A tryptophan, the only one in the target, sat in a loop at the binding site, close in sequence to a pair of arginines. The target was a SPOR domain-containing protein from Actinomycetes, and the binder was a nanobody (VHH). All complexes were modeled, and every binding outcome was a prediction drawn from them rather than a measurement.

Target sequence: MRRSMRRKEDAMPETWPQRVRYAFSISGDLSERALSVFPELSVSDVPGPYTMLYGPVAGPSELRGLLARFDSLGLVVVEMRRLPD

Starting nanobody: QVQLQESGGGLVQPGGSLRLSCAASGFTFSRRDMSWVRQAPGEGREWVSDIEPSGSSIFYADSVKGRFTIARDNVKNTLYLLMDSLKSDDTAVYYCARESIDPGSPGPEIDHWGQGTQVTVSS

Folding the sequences together gives this model.
Amino acid sequence: MRRSMRRKEDAMPETWPQRVRYAFSISGDLSERALSVFPELSVSDVPGPYTMLYGPVAGPSELRGLLARFDSLGLVVVEMRRLPD
Amino acid sequence: QVQLQESGGGLVQPGGSLRLSCAASGFTFSRRDMSWVRQAPGEGREWVSDIEPSGSSIFYADSVKGRFTIARDNVKNTLYLLMDSLKSDDTAVYYCARESIDPGSPGPEIDHWGQGTQVTVSS
Repeated sequence: MRRSMRRKEDAMPETWPQRVRYAFSISGDLSERALSVFPELSVSDVPGPYTMLYGPVAGPSELRGLLARFDSLGLVVVEMRRLPD
Repeated sequence: QVQLQESGGGLVQPGGSLRLSCAASGFTFSRRDMSWVRQAPGEGREWVSDIEPSGSSIFYADSVKGRFTIARDNVKNTLYLLMDSLKSDDTAVYYCARESIDPGSPGPEIDHWGQGTQVTVSS
């Protein structure tokens, strides 16, 4: 099994843990307080008007919980996608 | 400038232990997934372990589960790998790695690697 990676295949691990992860593109910059609501998610440094958060989502209940947290903070999710295994 | 600097590698006998450290700078360490990846001579790179930003989720390759422990110190910006019960199969260069994902990227990738530290397990 190989994970889908953008980098040169020889530079990437040949094995990778199987887990369900999602990426969320959020409009604007998130404050440190807002980020603290998502301790399980990684923040990627990307140029532009978006903040990228990603991390594990074990199932629909966890996904709904994440979306509710985004909504309660008034965050605008402009894209959500499941990451390849 | 992003920097990852591994240390703590060396020569050990089978059954021995080592602790690897990775000093991170130039980015917000506490907000990033971090990984250990190893490469034995003449082989591809093998993922060993990763740890989420808060330390709440930790994953291990089956080959090291129960013997290796990943940890992070977000105050000191340091990633650790505690290796116990070392076997000759653990001989490799061990790399500290930062995971990332960009818009439009098909999936996660390693966007920065350390220089690596050599671990040699021999009798």

Residues were numbered sequentially along each chain, without an antibody scheme. At the start, the binder's CDR1 and CDR2 lay along the target from Pro39 to Asp45, while its acidic side chains met target Arg19 and Arg21. Framework residues and part of CDR3 covered the target loop carrying Trp16.

The first design carried I110W in CDR3, where the isoleucine had rested against target Trp16. The mutation was predicted to be damaging, and the starting design stayed in place. The variant could not be positioned reliably on the target, so its contacts were unknown. A bulky indole may have been a poor fit for the space beside Trp16.

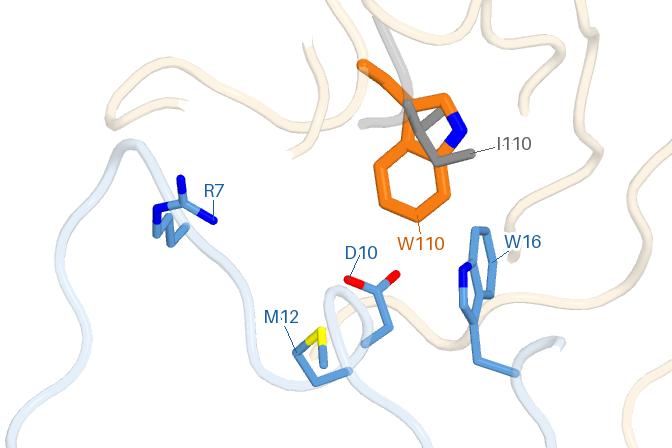
I110W is shown with the old side chain in gray, the new one in orange, and target Arg7, Asp10, Met12 and Trp16 in blue. Throughout, dashed lines are the polar contacts of just the one model drawn; the description keeps to bonds found in a majority of the models.

P103D replaced a CDR3 proline that lay against target Val46 and Met52. This too was predicted to be damaging and was dropped. No dependable binding geometry emerged, though a carboxylate would plausibly be ill suited to those nonpolar neighbors, and removing the proline may have loosened the loop.

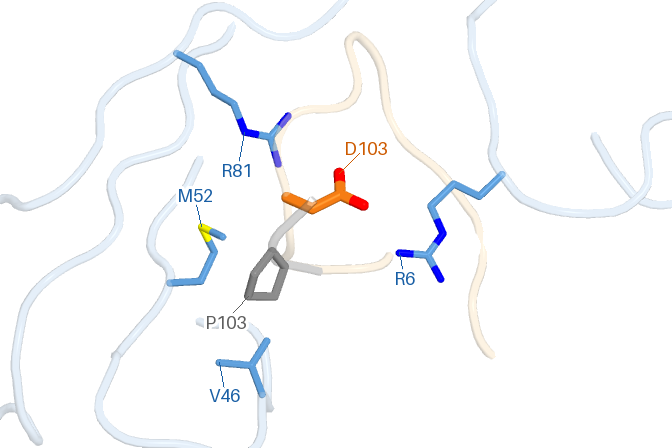
P103D is overlaid on the earlier design's pose, with target Arg6, Val46, Met52 and Arg81.

In CDR1, D33E lengthened an aspartate that formed a salt bridge with target Arg21 and hydrogen-bonded to target Ser42 through both side chain and backbone. The mutation was predicted to be advantageous, making this the best design so far. Glu33 paired with target Arg19 and kept the backbone bond to Ser42. Binder Arg32 gained a hydrogen bond to target Tyr54, although CDR3 lost contacts with target Ser44 and Val46. The extra methylene probably gave the acid a more comfortable reach toward the target's arginines.

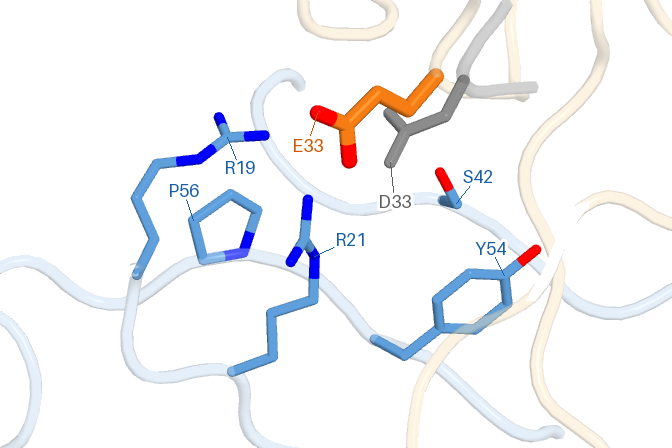
D33E appears among target Arg19, Arg21, Ser42, Tyr54 and Pro56.

With Glu33 carried forward, D111H changed a CDR3 aspartate that had no persistent contact with the target. Predicted to be damaging, it was set aside. The histidine lay against target Met12, but binder Pro53 lost its packing against target Glu40 and Leu41. The new contact may have come at the expense of the fit of CDR2.

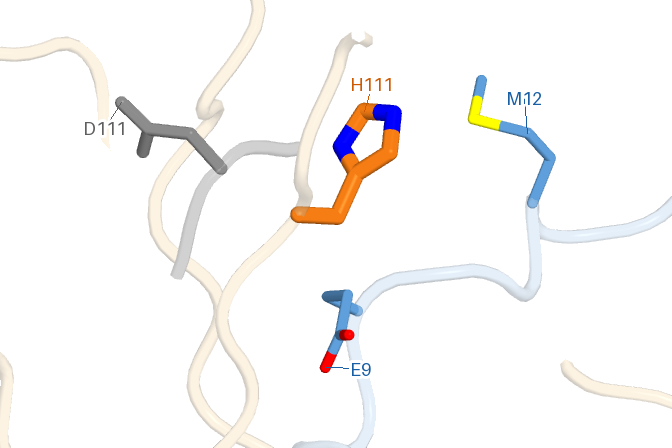
D111H is drawn with target Glu9 and Met12.

P53Q altered that CDR2 proline, which nestled against target Glu40, Leu41 and Ser42. The mutation was predicted to be severely damaging relative to the best design so far, and proline was retained. The modeled complex was too uncertain to assign contacts. The compact ring likely supplied both a close fit and a backbone restraint that a flexible, polar glutamine could not.

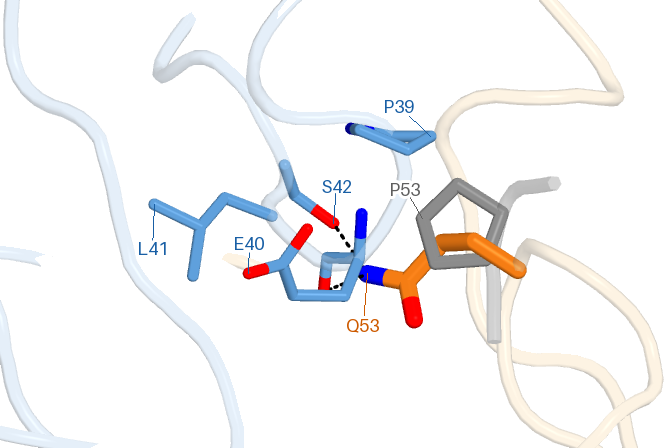
P53Q is shown beside target Pro39, Glu40, Leu41 and Ser42.

R31H exchanged a CDR1 arginine that formed a salt bridge with target Glu32, leaned on target Leu35 and Val43, and shared a backbone hydrogen bond with Val43. The prediction was advantageous, and His31 joined Glu33 in the best design so far. Histidine hydrogen-bonded to target Glu32 and preserved the packing and backbone bond at Val43. A shorter, less flexible side chain may have satisfied the glutamate at a smaller cost in mobility, even without a salt bridge.

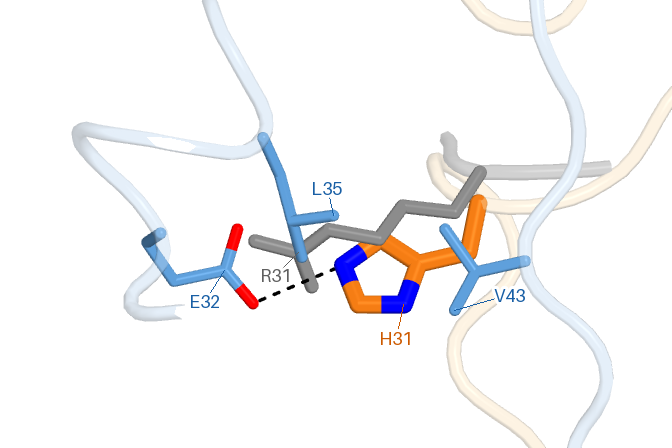
R31H is pictured with target Glu32, Leu35 and Val43.

I110N returned to the CDR3 isoleucine, which by then touched target Met12 as well as Trp16. It was predicted to be damaging and was not kept. The binder shifted on the target, the asparagine only grazed target Arg6, and binder Pro108 came away from Trp16. Together with I110W, this suggested a preference for a nonpolar side chain of moderate size.

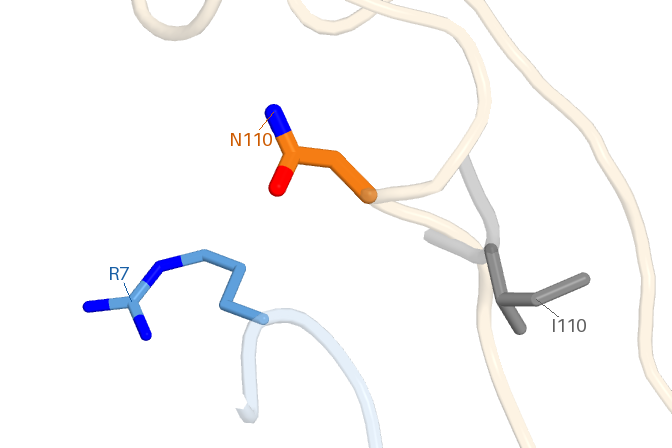
I110N is shown near target Arg7, with the previous binder superimposed on the new pose.

Next door in CDR3, E109L replaced a glutamate that paired with target Lys8 and lay against target Met12. The mutation was predicted to be tolerated, with no clear gain, so glutamate stayed. Leucine made only glancing contact with Met12. Elsewhere, binder Arg98 lost its salt bridge to target Asp45, while binder Asp50 gained packing against target Arg19. These changes may have roughly offset one another in this background.

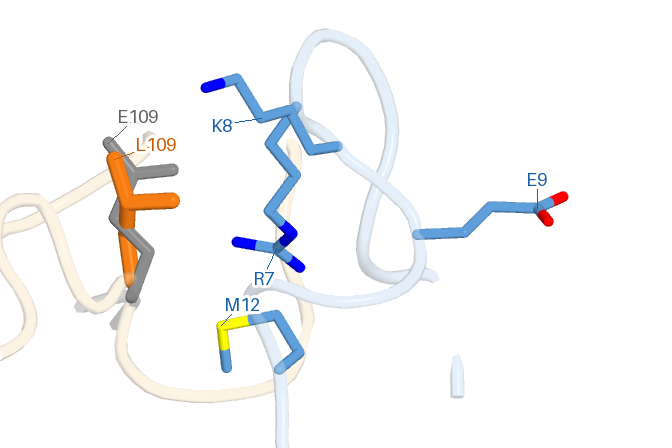
E109L appears with target Arg7, Lys8, Glu9 and Met12.

D102S removed the charge from a CDR3 aspartate that merely brushed target Arg81. This design was predicted to be advantageous and became the best so far. Serine was just as loosely associated with Arg81, but neighboring binder Pro103 now packed against target Met52. The serine's own contacts did not explain the gain, which may have come from the way the loop settled.

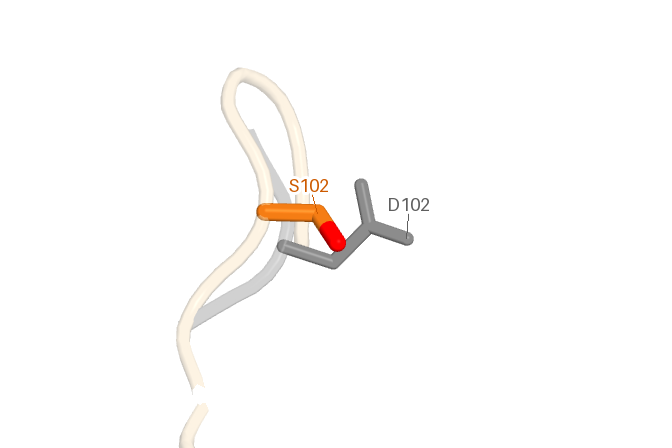
D102S is shown with no target residue near enough to be drawn.

On the design containing Ser102, S54N enlarged a CDR2 serine that sat against target Pro39 and hydrogen-bonded to its backbone through both main chain and side chain. The change was predicted to be tolerated but no better, and it was not adopted. Asparagine kept the main-chain bond and spread onto target Glu40, while the side-chain bond disappeared, as did packing by binder Glu52 and Pro103. The added contact seemed only to compensate for the losses.

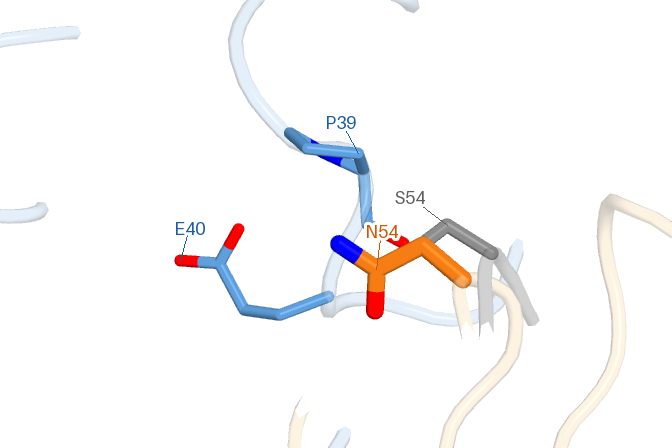
S54N is drawn next to target Pro39 and Glu40.

R32F put an aromatic ring in place of a CDR1 arginine that formed a salt bridge with target Asp45 and a hydrogen bond with target Tyr54. The predicted effect was damaging, so arginine remained. Phenylalanine rested on Asp45 and the binder moved, gaining CDR3 contacts with target Tyr54 and Ser44 but losing framework contacts with target Pro13 and Glu14. The arginine's polar bonds probably helped hold an orientation that engaged both parts of the site.

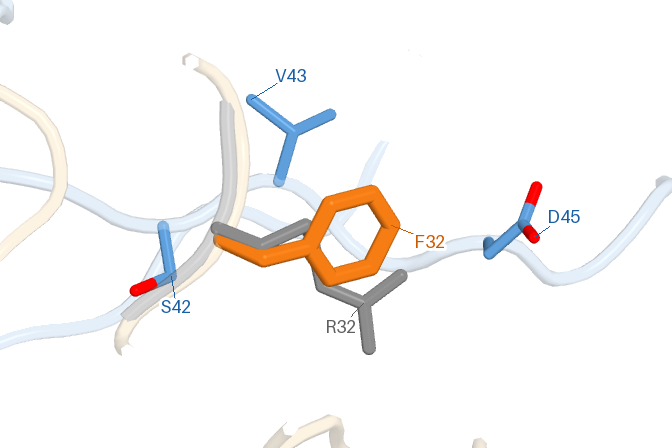
R32F is shown with target Ser42, Val43 and Asp45, the previous binder overlaid on the new pose.

P108E introduced an acid at a CDR3 proline that lay against target Arg21. It was predicted to be damaging and was discarded. The glutamate paired with target Lys8 instead of Arg21. Binder Arg32 and Arg98 both lost their salt bridges to target Asp45, and Arg32 also lost its bond to target Tyr54. The new ion pair, with some added contact elsewhere, apparently did not repay that disruption.

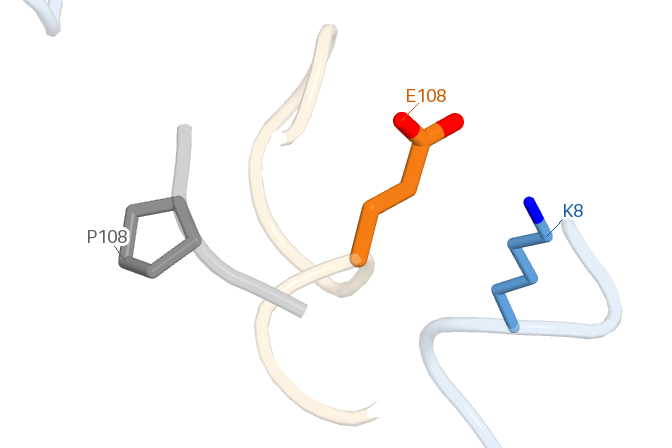
P108E appears beside target Lys8, with the previous binder placed onto the new pose.

E109L was then tested again, now with Ser102 present and with the glutamate only skimming target Met12. This time it was predicted to be damaging, and Glu109 was again retained. Leucine packed against target Lys8, and the contacts offered no clear reason for the different outcome. Losing a negative charge near that lysine may have carried a cost that depended on the arrangement of CDR3.

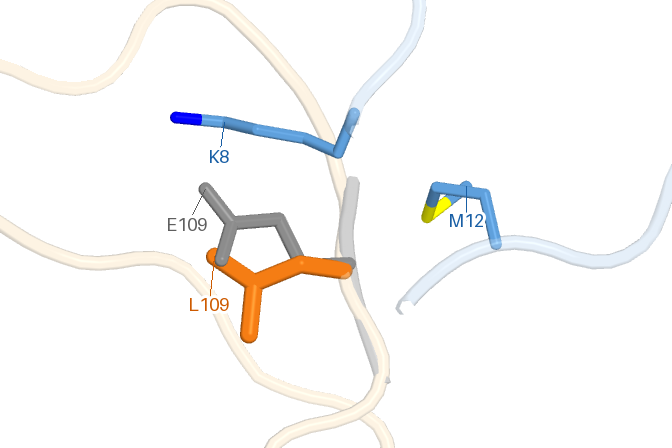
E109L is pictured with target Lys8 and Met12.

In CDR2, E52N replaced a glutamate that lay against target Glu40. Predicted to be advantageous, the mutation entered the best design so far. Asparagine hydrogen-bonded to the backbone of Glu40. Binder Arg32 exchanged its bond to target Tyr54 for one to the backbone of target Val43, and binder Glu33 took up Tyr54, although binder Ser54 lost its side-chain bond to target Pro39. The neutral amide likely relieved repulsion between neighboring acids while supplying a hydrogen-bond donor.

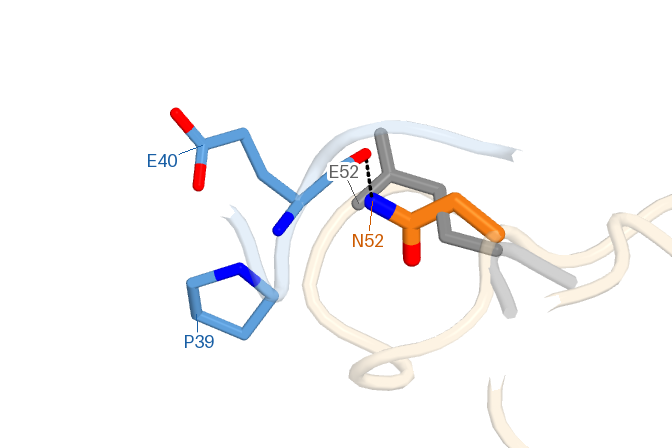
E52N is shown alongside target Pro39 and Glu40.

S100T added a methyl group to a CDR3 serine that hydrogen-bonded to target Ser44. The mutation was predicted to be tolerated, leaving the best design so far unchanged. Threonine made only faint contact with target Ser44, Asp45 and Tyr54. Binder Pro108 gained packing against target Trp16 as binder Trp47 lost it, and binder Ile101 left target Met52. The even outcome suggested that the serine's hydrogen bond was not essential.

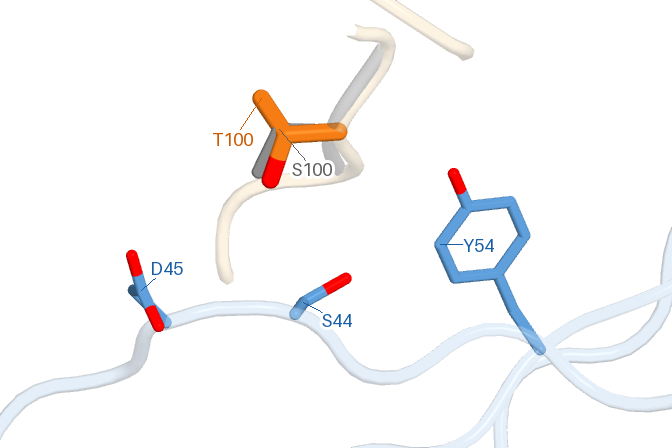
S100T is drawn among target Ser44, Asp45 and Tyr54.

D50Q neutralized and lengthened a CDR2 aspartate that formed salt bridges with target Arg19 and Arg21. This was predicted to be damaging, and aspartate was kept. Glutamine offered only a hydrogen bond to Arg19, while binder Arg32 lost its hold on target Val43 and binder Glu33 lost its bond to target Tyr54. A negative charge here probably both complemented the arginines and helped keep CDR1 seated.

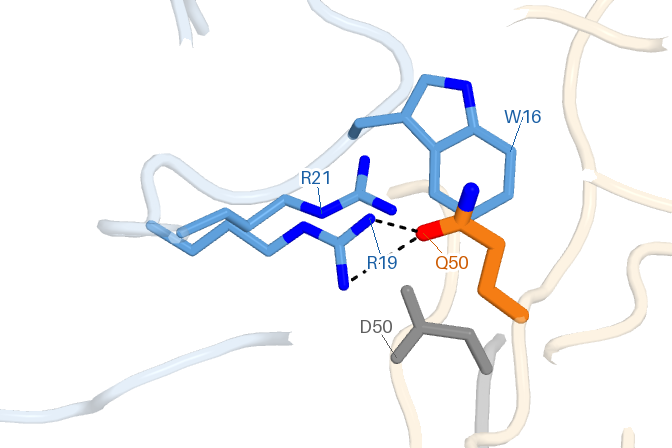
D50Q appears with target Trp16, Arg19 and Arg21.

The best design overall was R31H+D33E+E52N+D102S. Together, these mutations were predicted to be strongly advantageous relative to the start, although confidence in the modeled interface was only moderate.

Final nanobody: QVQLQESGGGLVQPGGSLRLSCAASGFTFSHREMSWVRQAPGEGREWVSDINPSGSSIFYADSVKGRFTIARDNVKNTLYLLMDSLKSDDTAVYYCARESISPGSPGPEIDHWGQGTQVTVSS

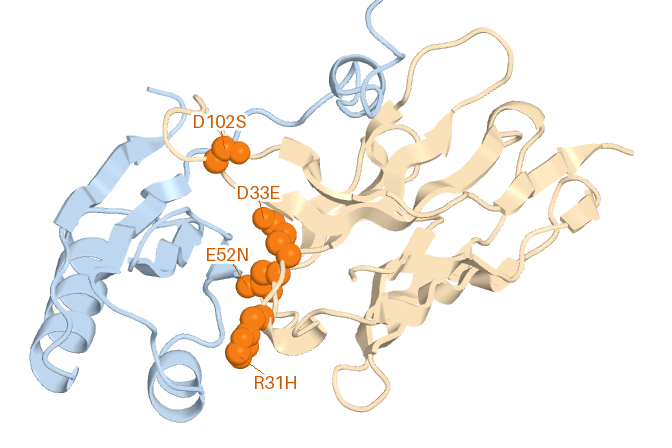
The whole final complex is shown with the target in pale blue, the binder in pale orange, and the side chains of R31H+D33E+E52N+D102S as orange spheres.

The predictions favored a binder that met target Arg19 and Arg21 with acids, supplied by Glu33, Asp50 and Glu99, and met target Asp45 with bases, supplied by Arg32 and Arg98. At binder position 33, glutamate was preferred to the shorter aspartate. Modest polar side chains suited other binder positions: histidine at 31 facing target Glu32, asparagine at 52 beside target Glu40, and serine at 102 in CDR3.

Nonpolar packing carried much of the remaining modeled interface. Binder Ile110, with the unvaried framework residues Val37 and Trp47, covered the target loop around Pro13 and Trp16, while binder Ile101, also unvaried, lay against target Met52, Tyr54 and Leu83. Binder positions 54 and 100 accepted conservative polar replacements without benefit. The predictions favored keeping the binder's prolines at 103, 108 and especially 53, and avoiding tryptophan or asparagine at 110, phenylalanine at 32, and the loss of the acids at 50, 109 and 111.